# Design review: a minibinder against a RelE/ParE family toxin

Target, a type II toxin-antitoxin system RelE/ParE family toxin from Betaproteobacteria: MLHVFIQPEAAQGLEAAVDYYAQAASPALAERFLIEFETTCANLAERPGIGSLRFAHLLEGAELRTWSLTRFPFRLFYFVEGDTLNILGVEHERRNIAPVPFRSSKKPD

Starting design, an 89-residue minibinder: MPLSREERRALARRHKAQRKVVRKRLRAEYRRYVAEQGEELSEEDDRILDSLLNVLLVQSQSRLPDTDFSAMSDEEVLETFKELLKNAN

Backbone model:
Amino acid sequence: MLHVFIQPEAAQGLEAAVDYYAQAASPALAERFLIEFETTCANLAERPGIGSLRFAHLLEGAELRTWSLTRFPFRLFYFVEGDTLNILGVEHERRNIAPVPFRSSKKPD
Amino acid sequence: MPLSREERRALARRHKAQRKVVRKRLRAEYRRYVAEQGEELSEEDDRILDSLLNVLLVQSQSRLPDTDFSAMSDEEVLETFKELLKNAN
Repeated sequence: MLHVFIQPEAAQGLEAAVDYYAQAASPALAERFLIEFETTCANLAERPGIGSLRFAHLLEGAELRTWSLTRFPFRLFYFVEGDTLNILGVEHERRNIAPVPFRSSKKPD
Repeated sequence: MPLSREERRALARRHKAQRKVVRKRLRAEYRRYVAEQGEELSEEDDRILDSLLNVLLVQSQSRLPDTDFSAMSDEEVLETFKELLKNAN
């Protein structure tokens, strides 16, 4: 059975997501997000091969895999090394929604 | 000697700007790669790739905060990612 290790940078992303849900919605929603994240990590630790190898060839020698959460718009990036499941990143899934084309949606600083 | 609050914010802004440049450049190169194989990078795969590159850059910048990744070649950036993953534990 693999041991889950959440890399520090991934833990920062996780914390940011939890804080977002707690502030933007409710502590209860933040808790449900964290529970799904933890459950997903446990499932991946039991069956790490279920994640997609979509971009593994980009980084030869590392079997980098990805997995989307079911009820939250977040994606995990992970890889196995030895008996450890390494959570490299936890990223919000961005939909490809084109900006309104009236002019650039970004203001210069 | 630890960075001041102002210095940390400036570093974060530089890192974010570098990540934006490098992500855009590497995605364009990957799109060319798949096109040479007679395929097309879907919008979904482009979004997933962008997220993956951001994760790898954040990790790399944590370990190499003074390196200007936008000044590196694509090959040098990819080699840095490979080294990061080799030393992840």

The site centered on a hydrophobic patch formed by the target's strand residues F77, F79 and L88, together with F55, L58, L59 and L64. Polar target residues, including Q7, E9, R54, H57 and E91, bordered it. The binder laid helix 2 across this patch, with helices 1 and 3 supplying further contacts.

All complexes were computer models, so every binding outcome was predicted rather than measured.

## Q59->H

Binder Q59, on helix 2, lay against target E9 and L88, hydrogen bonding to E9 and to the L88 backbone. With histidine there, the candidate ranked higher than the start and became the working design.

H59 kept the L88 packing without either original bond, while binder R63 gained a hydrogen bond to target Q7. The ring may have suited this edge of the patch better, although binder K82 and L85 lost some contacts.

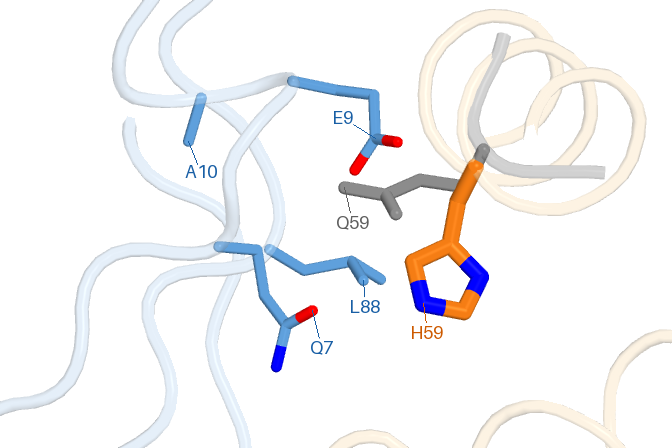
Q59->H beside target Q7, E9, A10 and L88, with the old side chain gray, the new one orange and target residues blue. Each close-up shows one of several predicted models, with close polar atoms joined by dashes; some don't hold up in repeat predictions, and the text doesn't count them.

## D45->E + L53->I

On helix 2, D45 touched target F55 and formed a salt bridge with R54, while L53 had no consistent partner. The pair ranked higher, and both mutations joined H59 in the working design.

E45 kept the bridge and the F55 contact, and I53 grazed target L58. Target R54 also gained a salt bridge with binder E39 and a backbone hydrogen bond with binder Y30. The longer acid may have positioned R54 better, but neither mutation was tested alone.

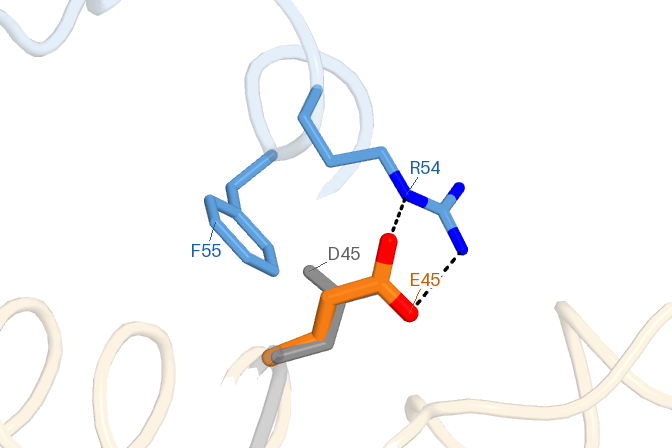
D45->E beside target R54 and F55.

## E45->D + I48->L

Binder E45 bridged to target R54 and touched F55, and nearby I48 rested on target F55, R75 and F77. This candidate ranked lower and was dropped.

D45 retained the bridge but left F55, while L48 added R54 to the old packing. The bonds from binder E39 and Y30 to R54 disappeared, consistent with a benefit from glutamate's reach, though leucine's shape could also have mattered.

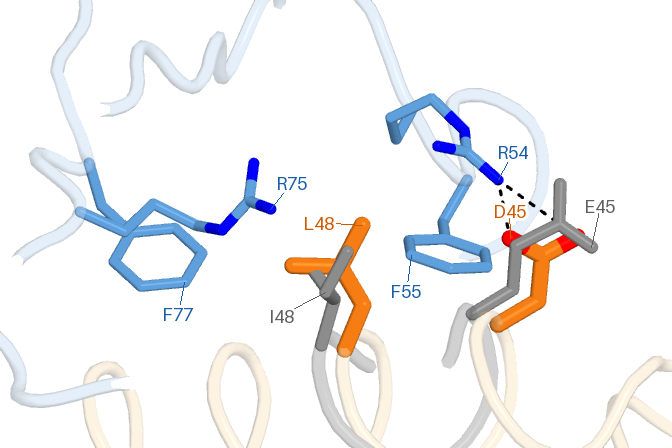
E45->D + I48->L with target R54, F55, R75 and F77.

## Y33->V + V55->W

Y33 on helix 1 leaned on target H57, and V55 on helix 2 covered target F77, L88, G89 and E91. The ranking hardly moved, so the working design stood.

V33 lost H57, whereas W55 extended to target E9, A10 and V90 and hydrogen bonded to E91. The large ring apparently fitted, but any benefit may have been offset by contacts lost elsewhere.

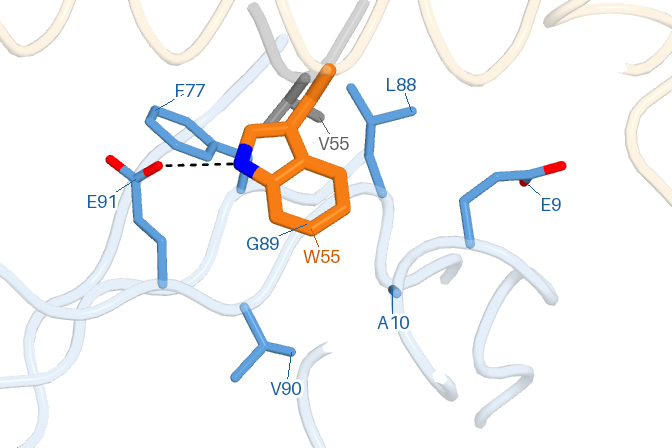
V55->W among target E9, A10, F77, L88, G89, V90 and E91.

## Y30->M + L52->V

Y30 on helix 1 contacted target F55, H57 and L58 and hydrogen bonded to the R54 backbone. L52 on helix 2 sat against target L58, L64 and F77. Replacing both produced a candidate that ranked far lower and was discarded.

M30 touched only target L58 and L59, and V52 no longer reached L58. Losing tyrosine's ring and hydroxyl while shortening a central side chain probably disrupted the fit, though the two effects could not be separated.

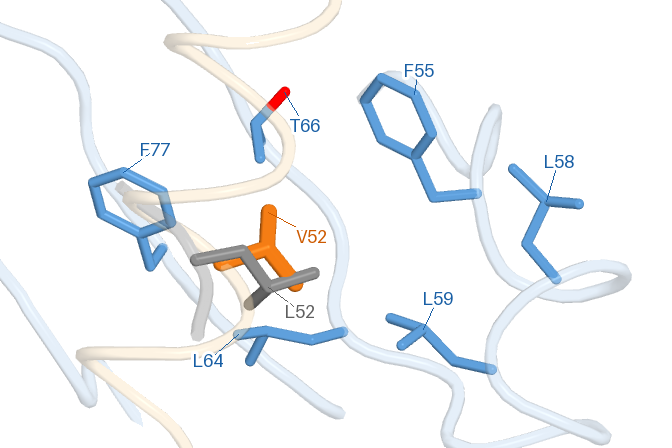
L52->V with target F55, L58, L59, L64, T66 and F77.

## R47->Y + N89->S

R47 on helix 2 sat near the similarly charged target R94, and the terminal N89 brushed target T84 and N86. The candidate ranked about level with the working design and was not adopted.

Y47 lay against target E93 and R94 and bonded to the H92 backbone, while S89 bonded to target E81. These peripheral gains may have been worth little, or been offset as binder E44 approached target E93.

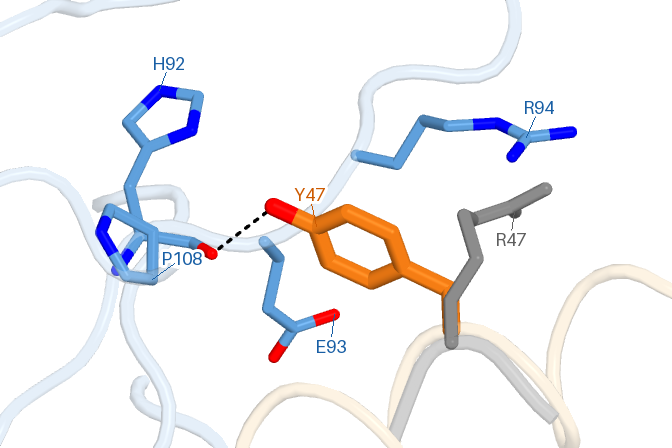
R47->Y near target H92, E93, R94 and P108.

## Y33->P + L78->M

Binder Y33 touched target H57, and L78 on helix 3 met target L58 and L59. Together the mutations ranked lower, and neither was kept.

M78 preserved both leucine contacts, but P33 lost H57, and binder Y30 lost its bond to target R54. Proline lacks a backbone NH and may have disturbed helix 1, although a cost from methionine was not excluded.

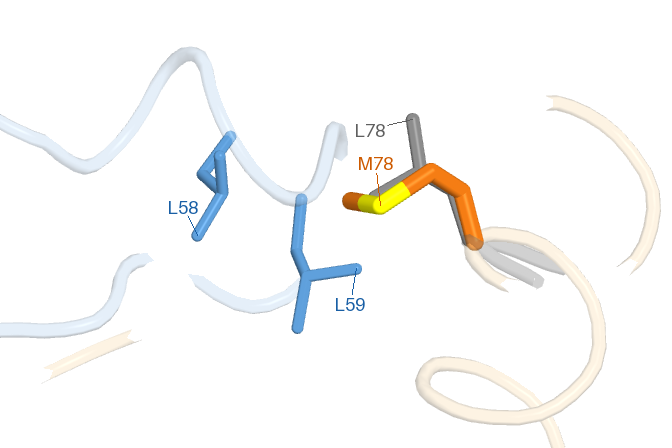
L78->M against target L58 and L59.

## L49->G + V58->F

Along helix 2, L49 rested on target F55 and V58 on target E9. A lower ranking left the working design unchanged.

Both replacements made only glancing contact with those partners. Glycine probably removed useful packing and loosened the helix, while phenylalanine offered little to an acidic neighbor. Either could have caused the decline.

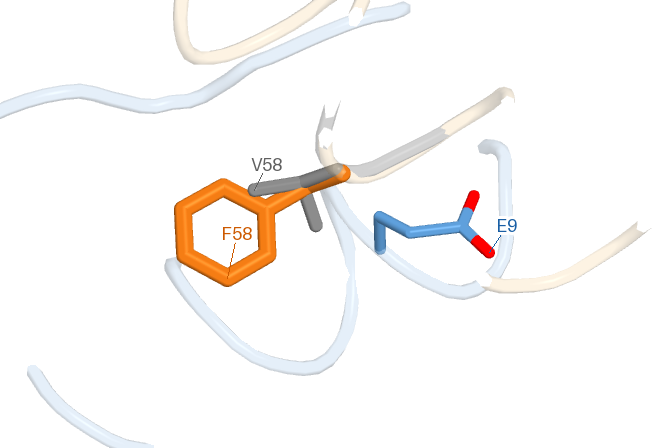
V58->F beside target E9.

## L52->I + R63->T

Binder L52 contacted target L58, L64 and F77. Farther along helix 2, R63 hydrogen bonded to target Q7 and formed a salt bridge with E9. This combination ranked far lower and was set aside.

I52 kept F77 but exchanged the leucines for target F55 and T66, and T63 had no lasting contact. Branching near the backbone at 52 and the lost charge pair were both plausible causes.

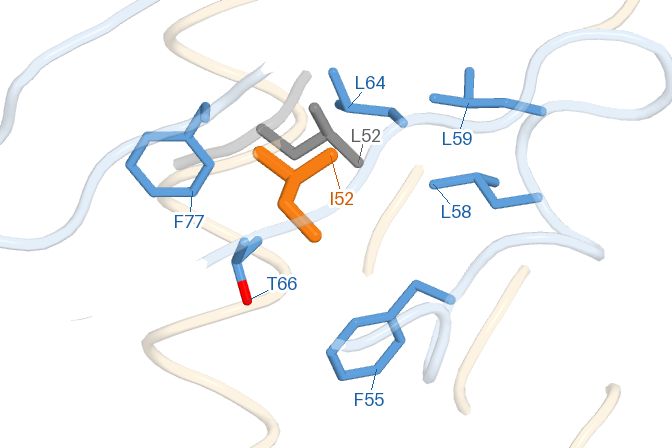
L52->I with target F55, L58, L59, L64, T66 and F77.

## L52->Y

Here only binder L52, seated against target L58, L64 and F77, was changed. Tyrosine ranked lower, so leucine stayed.

Y52 touched target F55, L59, L64 and F77 and bonded to the L64 backbone. However, binder E39 lost its bridge to target R54, and binder E45 left target F55. The bulkier ring seemed to make its contacts at the expense of others.

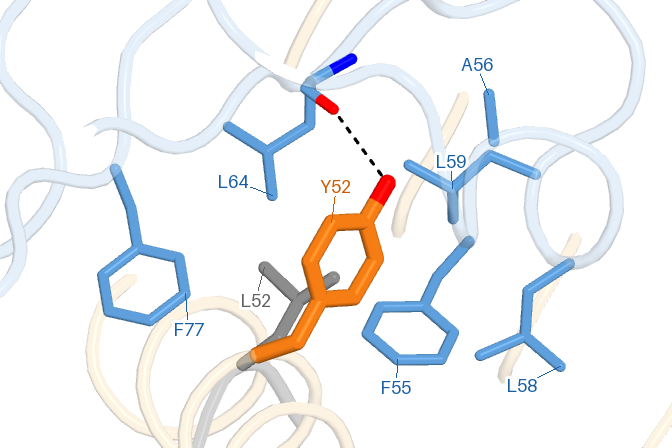
L52->Y among target F55, A56, L58, L59, L64 and F77.

## Y33->H

The only partner of binder Y33 was target H57. Histidine ranked about the same and was not carried forward.

H33 maintained that packing and added a hydrogen bond to H57. At the interface rim, such a bond may simply have replaced one to water.

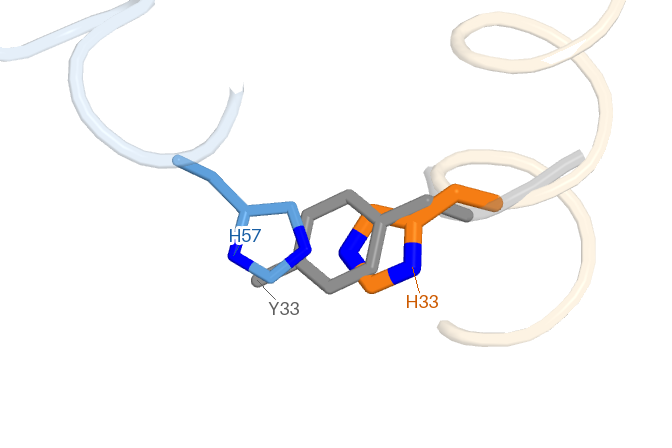
Y33->H beside target H57.

## Y33->F

This mutation removed the hydroxyl from the helix 1 ring that leaned on target H57. The ranking was essentially unchanged, and the working design retained tyrosine.

F33 still met H57, suggesting that the hydroxyl contributed little.

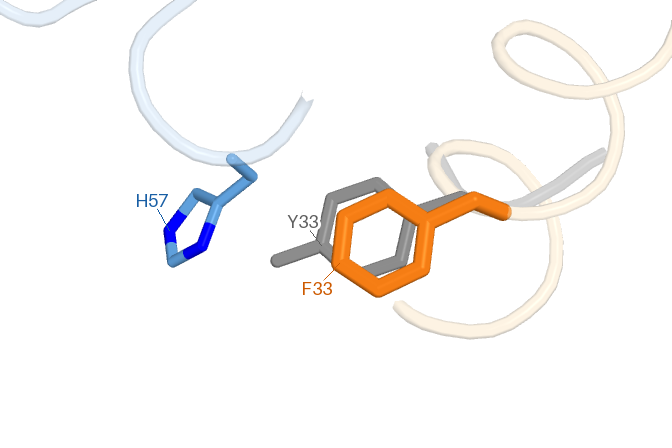
Y33->F beside target H57.

## Y33->Q + K82->F

Binder Y33 contacted target H57, while K82 on helix 3 touched target L59. The candidate came out roughly even and was not taken up.

Q33 lost H57, and F82 shifted to target G61 and A62. Neither original contact appeared essential, although opposing effects could have canceled.

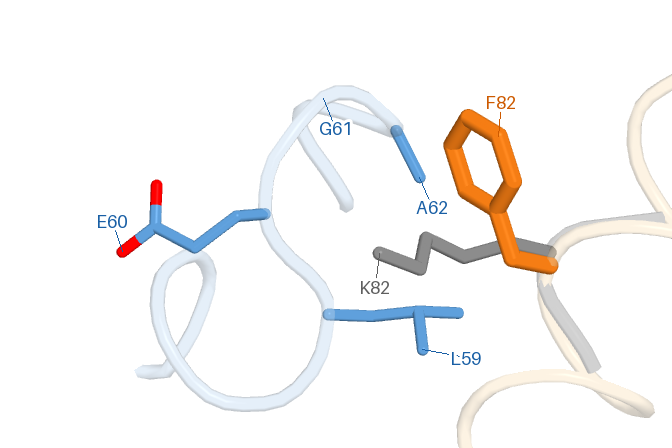
K82->F near target L59, E60, G61 and A62.

## Y33->F + K82->E

The same binder residues, Y33 against target H57 and K82 against target L59, received different replacements. Again the ranking held about steady, and the working design remained.

F33 kept H57. E82 lay along target L59, E60 and G61, bonding to the backbone of the latter two. Since Y33->F alone had been neutral, the charge reversal apparently mattered little too.

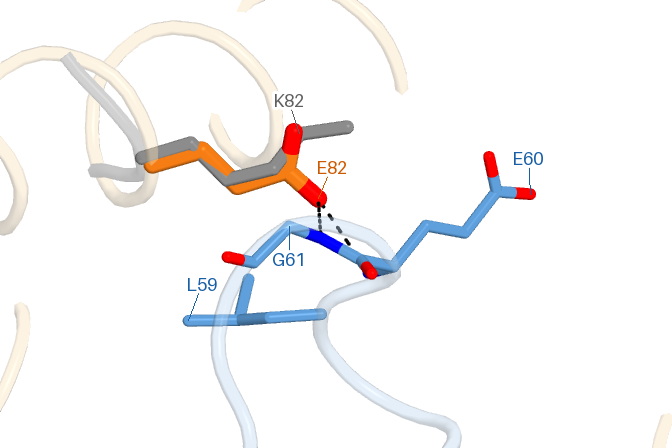
K82->E near target L59, E60 and G61.

## R47->N

Binder R47 placed a positive charge close to target R94. Asparagine ranked about equally and was not retained.

N47 only skimmed R94. Removing the like-charge pairing brought no clear gain, perhaps because water already screened these flexible side chains.

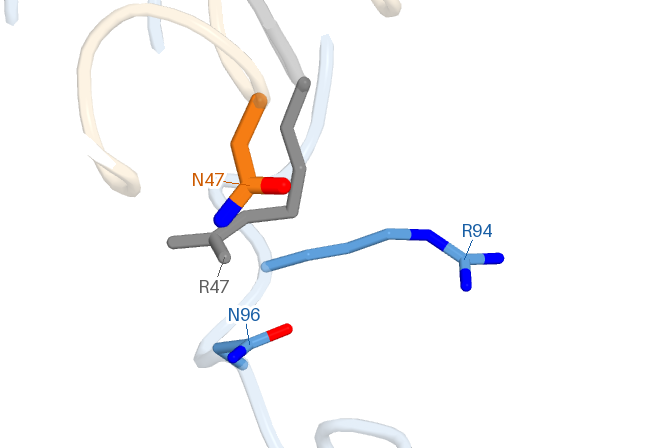
R47->N near target R94 and N96.

## L56->I + A88->N

L56 on helix 2 reached target L59, L64 and L88, and A88 in the binder's tail bonded through its backbone to target Q7. The candidate ranked lower and was rejected.

I56 retained only L59, while N88 still offered Q7 a hydrogen bond. Thinner packing on the hydrophobic patch was a likely cause, but the tail mutation may have contributed.

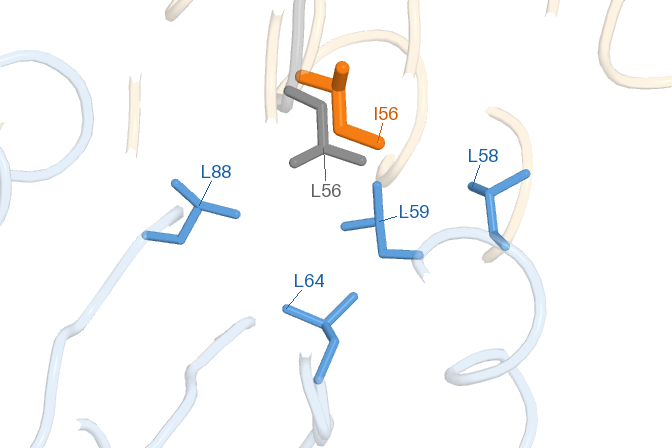
L56->I among target L58, L59, L64 and L88.

## The final design: D45->E + L53->I + Q59->H

The best design was the second candidate, carrying these three mutations. It ranked far higher than the start, and its interface was predicted with confidence.

Final sequence: MPLSREERRALARRHKAQRKVVRKRLRAEYRRYVAEQGEELSEEEDRILDSLINVLLVHSQSRLPDTDFSAMSDEEVLETFKELLKNAN

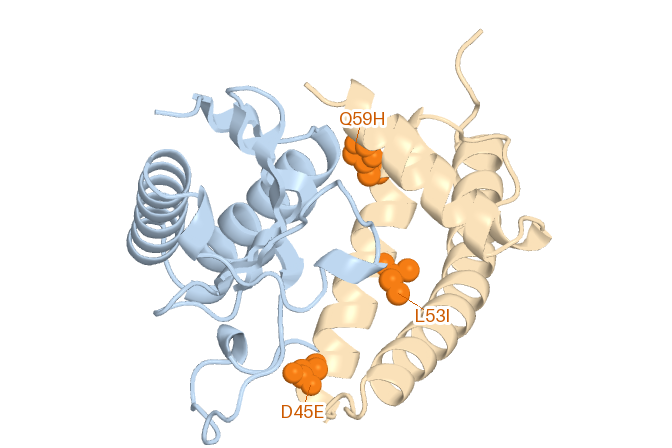
The final complex, with the target pale blue, the binder pale orange and the side chains changed by D45->E + L53->I + Q59->H as orange spheres.

## What this target wants from a binder

The predictions favored an aliphatic face on helix 2, with I48, L49, L52, V55 and L56 covering the target's hydrophobic patch, supported by L78, F81 and L85 on helix 3. Leucine was preferred at 52, where every candidate with a replacement ranked lower, though only tyrosine was tested alone.

Around that core, the models favored histidine at binder position 59, beside target Q7 and L88. Paired mutations gave less direct support for tyrosine at 30 and glutamate at 45, both engaging target R54 and F55, and for arginine at 63 opposite target E9.

Binder positions 33, 47 and 82 accepted varied chemistry, and extra bonds there brought no predicted gain. With the caveat that each came alongside another mutation, the predictions argued against proline at 33, glycine at 49, and β-branched side chains in place of leucine at 52 or 56.